Mutating a minibinder against a bacterial carboxymuconolactone decarboxylase family protein

The target is a bacterial carboxymuconolactone decarboxylase family protein.

Target sequence: MNGNLSEIQAELIAIGAAVAAGCEPCLRTHVRQARAIGLTDAELRMAVAVARKVKETPARLILEAAERLLAQGTESPAPPSESGCCG

Starting binder sequence: MSAKEEFKEMKKAAMESFKEDAKEIKEELKGSGYKVWKEVAKFLLKIGVTLYGGQYLSQLGKNSEDKEELLEMYKEMIEEMEEEAEKILNS

Computed backbone of the complex, before any changes:
């Protein structure tokens, strides 16, 4: 019924975009439509996996930035003296 | 740190991470309908960079006199990601 390449691309992109945007109703609709045009669960899982990496990257970046800022944002305690070493 | 320097720092970290995503996606795409998935991956990576960079641009631009320059740097970032994703996914 609907098996042309551009429609397949459109549904895979729509699923990925729904995941990246966090829109569950969008995701539900497009999974249903993708199955109707013959996309397999393996293909749908691949679209989700791609979108997950893209969605998770901003979260990782902001957490890394937070760690950096917090390491800079407090004045360091005075460096310990060189004591504490047996050498 | 100026708004421009903050944007450059963000861009450096973000581009490195999104390029790594592109490499991992390429590995997961092996054996699939390669051409279709390449276009899907490129589009999603572009969306990711666009949203993350745009969020930064919005925040930095609220209190910056360098809005025009920040916008240009943002456009360059998006273009660079498109080019890098295409290069990585086509290799």
């Amino acid at each position: 019924m609907n098996g042309n390449l551009s429609e397949i691309q459109a549904e895979l992109i729509a699923i990925g975009a729904a995941v990246a945007a966090g829109c569950e109703p969008c995701l539900r609709t497009h999974v249903r439509q993708a199955r109707a045009i013959g996309l397999t669960d393996a293909e749908l899982r691949m679209a989700v996996a791609v979108a997950r990496k893209v969605k998770e990257t901003p979260a990782r970046l902001i957490l890394e930035a937070a760690e950096r800022l917090l390491a800079q944002g407090t004045e360091s305690p005075a460096p310990p003296s060189e004591s504490g070493c047996c050498g | 740190m100026s708004a421009k320097e903050e944007f450059k720092e963000m861009k450096k970290a973000a581009m490195e991470s999104f390029k790594e995503d592109a490499k991992e996606i390429k590995e997961e795409l092996k054996g699939s309908g390669y051409k279709v998935w390449k276009e899907v991956a490129k589009f999603l990576l572009k969306i990711g960079v666009t949203l993350y960079g745009g969020q930064y641009l919005s925040q930095l631009g609220k209190n910056s006199e360098d809005k025009e320059e920040l916008l240009e740097m943002y456009k360059e970032m998006i273009e660079e990601m498109e080019e890098e994703a295409e290069k990585i996914l086509n290799s």

All structures here are computed rather than measured, so read every effect on binding as a prediction.

Step 1. The starting design is the first template, meaning the best design so far, against which a mutation is judged. What happens when Leu44, in the binder's second helix, is changed to Trp?

Result: The variant comes out behind in the prediction. Leu44 rests against the target's Gly16, Val50 and Ala51, and with Trp the binder can no longer be placed reliably. Small target residues leave a hollow that a leucine can fill, but the rigid indole ring is probably too large for it.

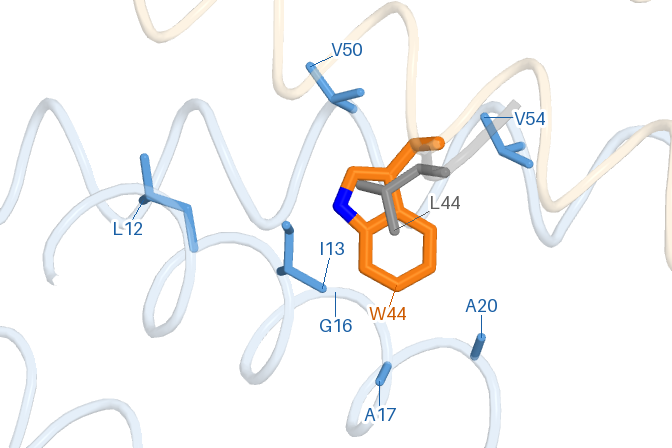
Binder Leu44 to Trp, with the old side chain in gray, the new one in orange and target residues, including Gly16, Val50 and Val54, in blue. Throughout, dashed lines are the polar contacts of just the one model drawn; the discussion ignores those that don't recur across predictions.

Step 2. How does the binder fare with Phe18 to Ile, in its first helix?

Result: The mutation is predicted to be deleterious. Phe18 lies against target Thr57 and Pro58, whereas the Ile variant has no dependable docked arrangement. Both side chains are hydrophobic, so shape may be the issue: a flat aromatic ring can cover a proline in a way that a shorter, branched chain cannot.

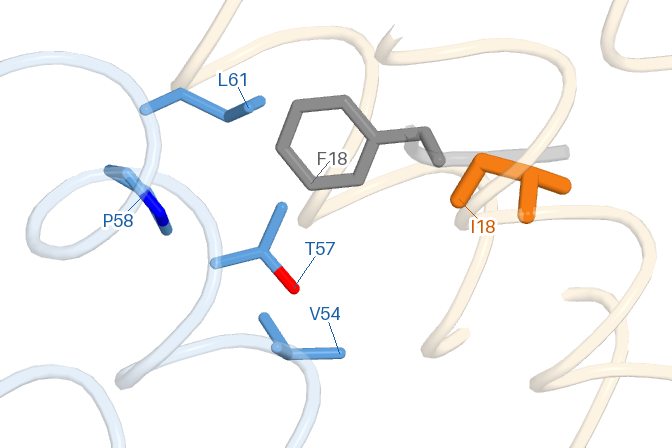
Binder Phe18 to Ile, beside target Val54, Thr57, Pro58 and Leu61.

Step 3. What is the effect of Asp21 to Tyr, also in the first helix?

Result: This variant is expected to be a weaker binder. Asp21 forms a hydrogen bond with target Thr57 and a salt bridge with target Arg60. With Tyr, the binding mode becomes uncertain, plausibly because a bulky neutral ring cannot stand in for a compact carboxylate serving both partners.

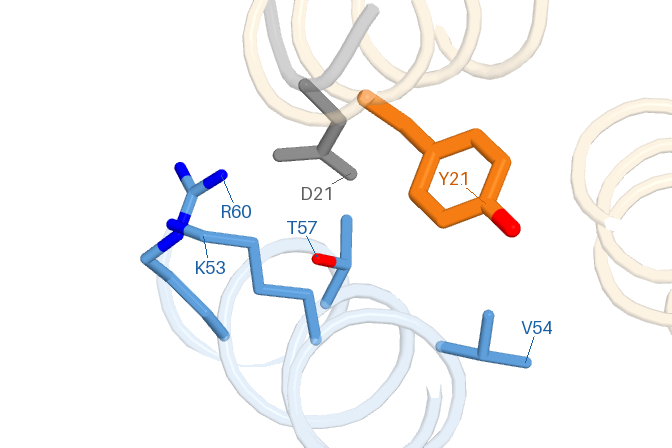
Binder Asp21 to Tyr, with target Lys53, Val54, Thr57 and Arg60.

Step 4. What follows from making Ser17 to Asp, Ile25 to Val and Glu28 to Lys together in the first helix?

Result: The combination is computed to be unfavorable. In the template, Ser17 touches target Leu61, Ile25 sits against target Val50, and Glu28 pairs with target Lys53. The variant yields no trustworthy complex. A charge beside a leucine, a shortened hydrophobic side chain and a lysine facing another lysine could each contribute, but this step cannot separate them.

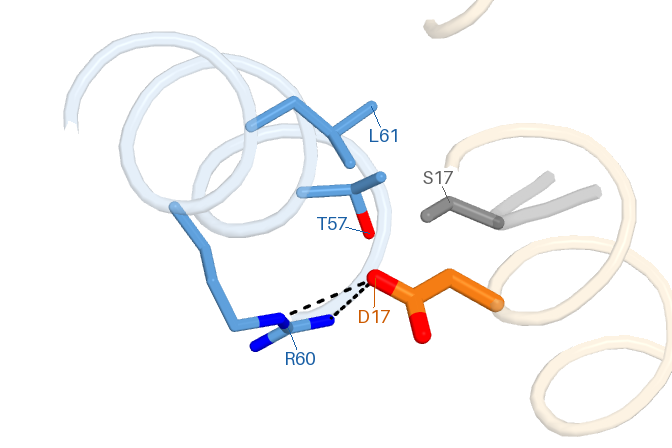
Binder Ser17 to Asp, near target Thr57, Arg60 and Leu61.

Step 5. How does Leu45 to Glu, in the second helix, compare with the template?

Result: It comes out behind in the prediction. Leu45 makes a nonpolar contact with target Val54, and the Glu variant has no well-defined position on the target. Valine offers a carboxylate nothing to make up for the water it would shed, which may explain the loss.

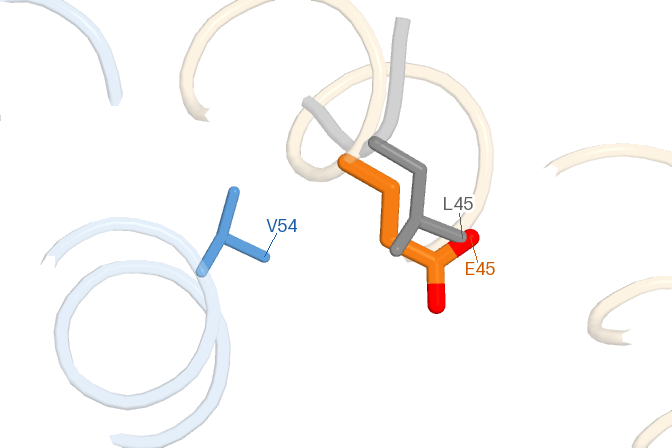
Binder Leu45 to Glu, next to target Val54.

Step 6. What does Asp21 to Lys do?

Result: The prediction is again for a weaker binder. The template's links from Asp21 to target Thr57 and Arg60 give way to an unresolved binding mode. Lys would bring a positive charge close to Arg60 and to the target's Lys53. Together with the Tyr variant, this suggests that the site prefers a small acidic residue.

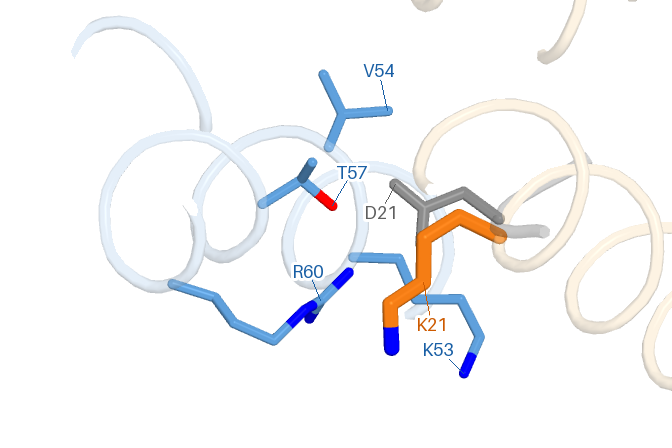
Binder Asp21 to Lys, with the variant overlaid on the earlier design's pose near target Lys53, Thr57 and Arg60.

Step 7. What about Glu24 to Lys, one turn further along the first helix?

Result: This mutation is predicted to be deleterious. Glu24 both lies along target Lys53 and forms a salt bridge with it. After the charge reversal the modeled complex is unreliable, most likely because an attraction has been replaced by a repulsion.

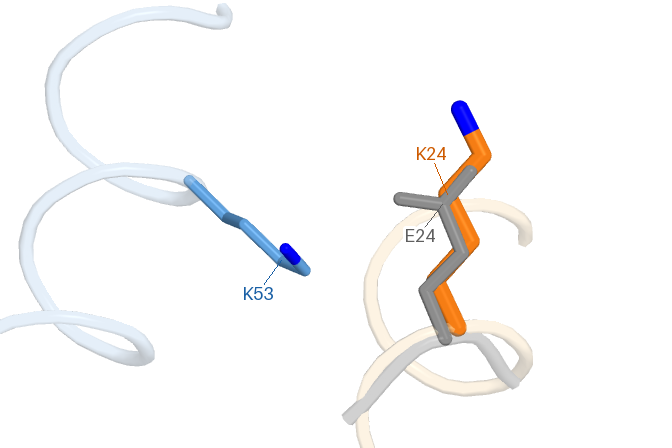
Binder Glu24 to Lys, beside target Lys53.

Step 8. How does the design respond to Ala14 to Glu, earlier in the first helix?

Result: The change is computed to be unfavorable. Ala14 only grazes target Leu61, yet the Glu variant does not settle convincingly on the target. So faint a contact explains little, though a long charged side chain may fit poorly next to that leucine.

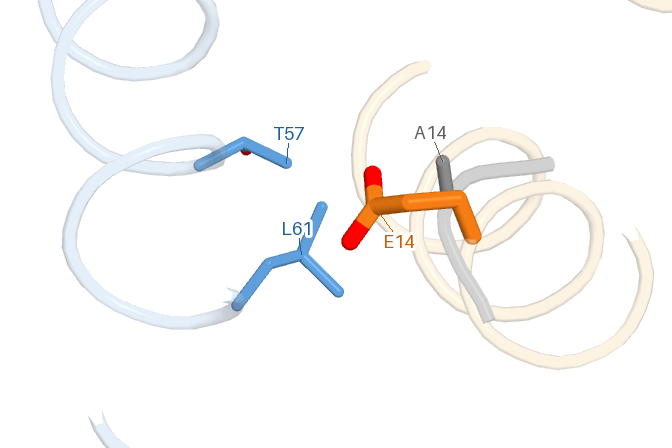
Binder Ala14 to Glu, with the variant superimposed on the earlier design's pose by target Thr57 and Leu61.

Step 9. What happens with Glu28 to Val, in the first helix?

Result: The mutation is predicted to be neutral, and the template stays as it is. Glu28 forms a salt bridge with target Lys53, while Val28 makes no lasting contact with the target. That bridge appears dispensable, perhaps because Glu24 can pair with the same lysine. Removing a charge differs from reversing it, so this does not settle the role of Lys28 in step 4.

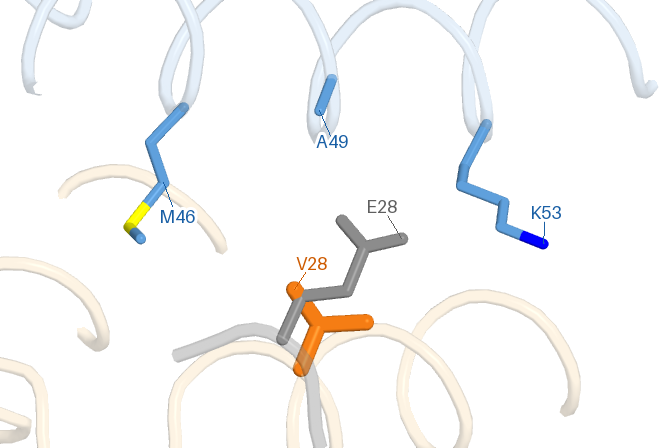
Binder Glu28 to Val, with target Met46, Ala49 and Lys53.

Step 10. What is the outcome of Ala14 to Gln?

Result: The variant is expected to be a weaker binder. In place of the light touch of Ala14 on target Leu61, there is no clear docking at all. Gln is about the size of Glu but uncharged, so charge alone is unlikely to explain step 8. Length or polarity may be what this position tolerates poorly.

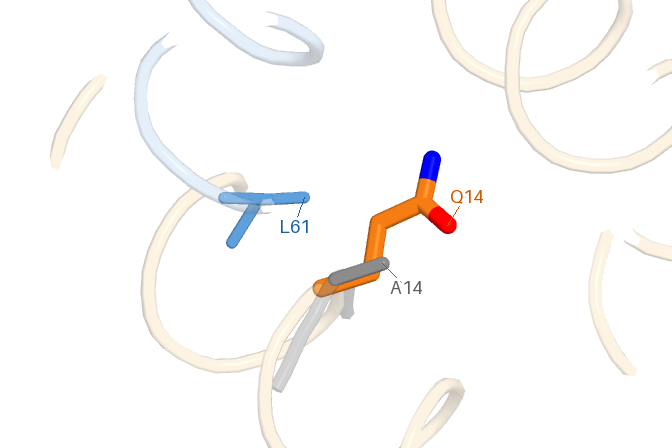
Binder Ala14 to Gln, near target Leu61.

Step 11. How does the binder fare with Asp21 to Asn in the first helix, plus Val40 to Ile and Gly48 to Leu in the second?

Result: The trio comes out behind in the prediction, with no credible placement on the target. In the template, Asp21 binds target Thr57 and Arg60, Val40 sits against target Leu12 and Ile13, and Gly48 just brushes target Val54. Asn gives up the charge needed for a salt bridge, and the other two mutations add bulk where room may be limited. Any of them could be responsible.

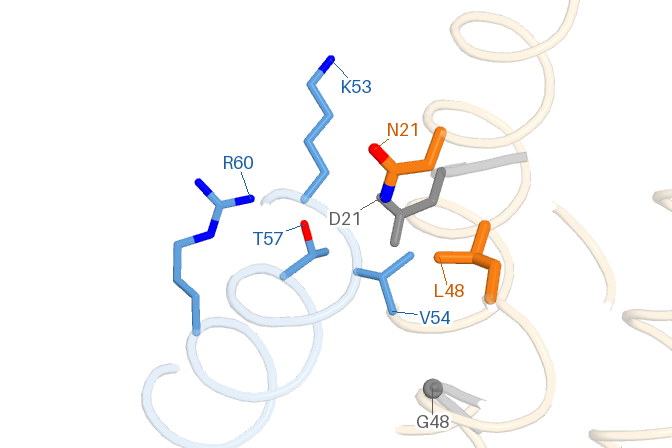
Binder Asp21 to Asn and Gly48 to Leu, with target Lys53, Val54, Thr57 and Arg60.

Step 12. What does Leu45 to Phe do?

Result: It is computed to be unfavorable. Leu45 meets target Val54 in the template, but the Phe variant's binding mode is in doubt. Since both a charged and an aromatic replacement fall behind, the position seems to need leucine's size and shape as well as its hydrophobicity.

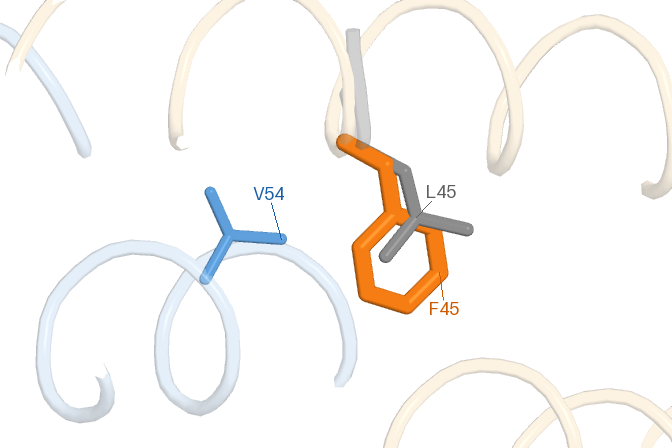
Binder Leu45 to Phe, beside target Val54.

Step 13. What is the effect of Phe43 to Glu, in the second helix?

Result: The mutation is predicted to be beneficial, and the variant becomes the template. Phe43 leans on target Ile13, and Glu43 does the same without any new salt bridge, so the contacts do not account for the gain. One possibility is that the position is partly exposed, letting the methylene groups of Glu touch Ile13 while its carboxylate stays in water.

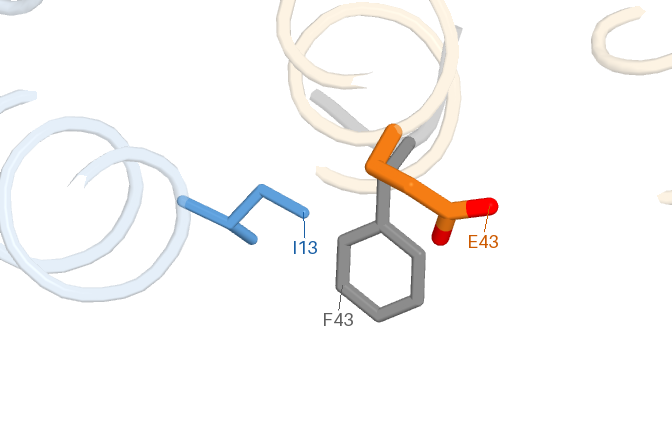
Binder Phe43 to Glu, next to target Ile13.

Step 14. With Glu43 in place, how does Phe18 to Gln fare?

Result: The variant comes out far behind in the prediction. In this template Phe18 covers target Val54, Thr57 and Pro58, and with Gln no reliable complex emerges. A flexible polar chain is probably a poor match for this largely nonpolar patch. Taken with the Ile variant, the result points to a need for the broad ring.

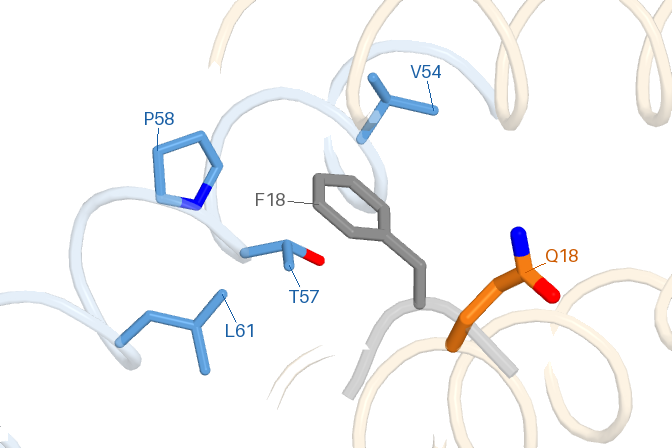
Binder Phe18 to Gln, with target Val54, Thr57, Pro58 and Leu61.

Step 15. What follows from Leu29 to Met in the first helix, together with Glu39 to Ile and Tyr52 to Phe in the second?

Result: The set is computed to be favorable, and all three mutations join Glu43 in the new template. Met29 keeps the contact that Leu29 had with target Met46. Ile39 rests against target Gln9, which Glu39 scarcely reached. Phe52 stays on target Pro58 and Leu61 but lacks the contact of Tyr52 with target Ile62. Closer packing on Gln9 or the removal of a hydroxyl from nonpolar surroundings might help, but no mutation can be credited on its own.

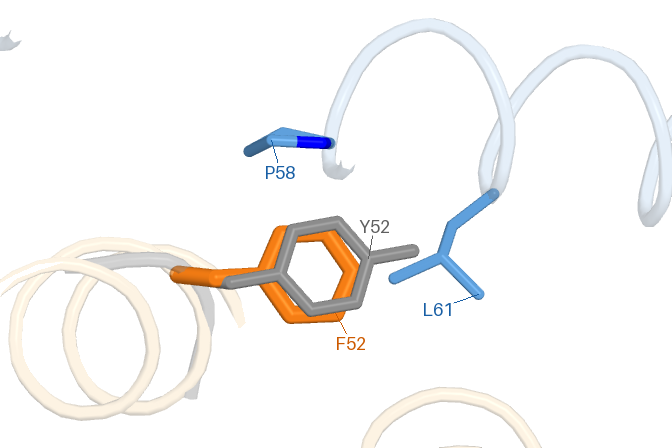
Binder Tyr52 to Phe, with the old binder overlaid on the new pose beside target Pro58 and Leu61.

Step 16. What happens when Ala14 to Val, Glu24 to Trp and Met29 to Trp are combined in the first helix?

Result: This variant is expected to be a much weaker binder. Val14 sits against target Leu61, which Ala14 hardly touched. Trp24 lies on target Ala49 and Lys53, giving up the salt bridge of Glu24 to that lysine. Trp29 retains the contact with target Met46 and also reaches target Val50.

The effects spread to other binder residues. Asp21 switches its salt bridge from target Arg60 to Lys53, while Ile25 loses its packing on Lys53 and Glu28 its bridge to it. The added hydrophobic contact apparently fails to repay this disruption of the charged network, although the blame cannot be assigned to one mutation.

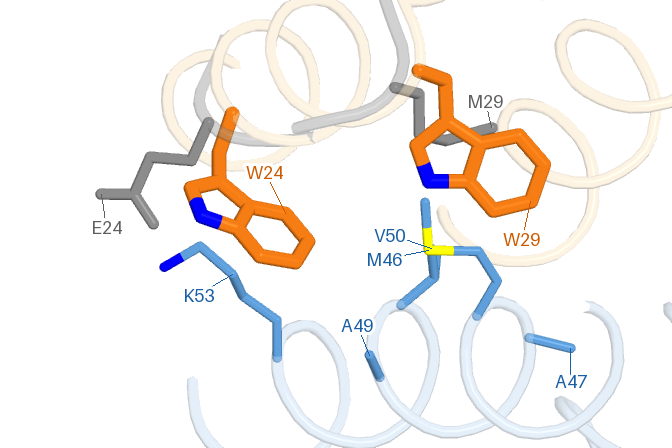
Binder Met29 to Trp and Glu24 to Trp, with target Met46, Ala47, Ala49, Val50 and Lys53.

Step 17. How does the design respond to Val36 to His, in the loop between the first two helices?

Result: The variant comes out far ahead in the prediction and becomes the template. Val36 touches target Leu5, Ile8 and Gln9. His36 keeps those contacts, extends to Leu12 and forms a hydrogen bond with Gln9. The imidazole seems well suited to this mixed surface, offering a flat face to the aliphatic side chains and a nitrogen to the amide.

Neighboring binder residues adjust too. Tyr34 now meets target Met46, and Val40 trades target Ile13 for Met46 and Ala47, so some of the gain may come from a reseating of this region.

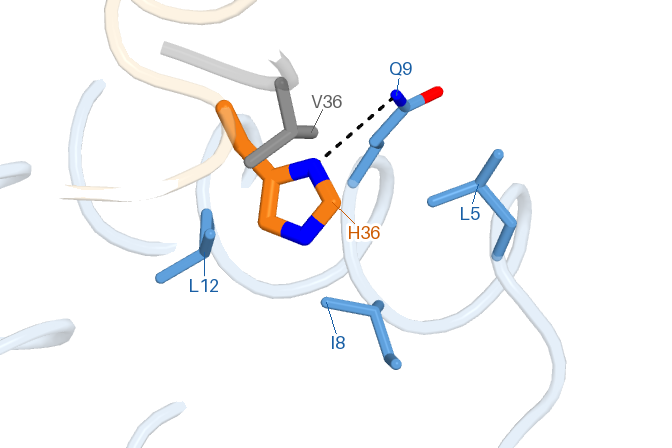
Binder Val36 to His, among target Leu5, Ile8, Gln9 and Leu12.

Step 18. What is the outcome of Ala13 to Val in the first helix, with Leu45 to Gln and Leu51 to Arg in the second?

Result: The combination is predicted to be strongly deleterious, so the template is kept. There, Ala13 skims target Leu61, Leu45 meets target Val54 and Leu51 rests on target Ala20. The variant cannot be docked with any certainty. Two leucines on nonpolar partners become polar or charged, a likely cost that agrees with the earlier Leu45 variants, but the individual effects are unknown.

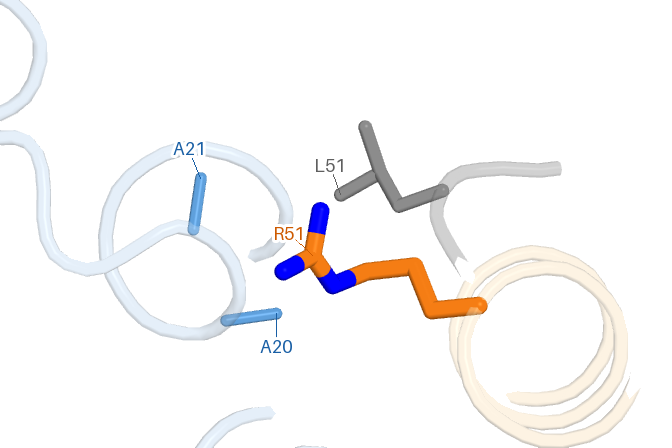
Binder Leu51 to Arg, near target Ala20 and Ala21.

The best design overall is the template from step 17. It carries Leu29 to Met, Val36 to His, Glu39 to Ile, Phe43 to Glu and Tyr52 to Phe. It comes out far ahead of the starting design in the prediction, and its interface is modeled with confidence.

Final binder sequence: MSAKEEFKEMKKAAMESFKEDAKEIKEEMKGSGYKHWKIVAKELLKIGVTLFGGQYLSQLGKNSEDKEELLEMYKEMIEEMEEEAEKILNS

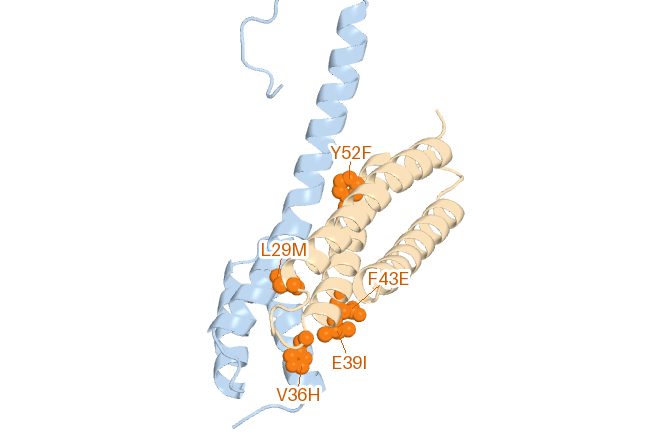
The whole final complex, with the target in pale blue, the binder in pale orange and the side chains that differ from the start as orange spheres.

What does this target want from a binder? The predictions favor a nonpolar core of closely matched size: binder Leu44 over target Gly16, Ala17, Val50 and Ala51, Leu45 on target Val54, and the Phe18 ring by target Thr57. Binder Ile25, Met29, Val40, Leu51 and Phe52 extend that core, although none was tested alone. Facing the target's basic residues, the predictions favor acids, with Asp21 for Thr57 and Arg60 and Glu24 for Lys53, while Glu28 appears optional. At the loop they favor His36, which combines packing on target Leu5, Ile8 and Leu12 with a hydrogen bond to Gln9. Beside target Ile13, Glu43 is preferred to Phe.

The predictions argue against positive charge at binder positions 21 and 24, a bulky ring at 21, 44 or 45, a charge at 45, the loss of the ring at 18, and long polar side chains at 14. They also disfavor adding hydrophobic bulk at the expense of the salt bridges around target Lys53 and Arg60.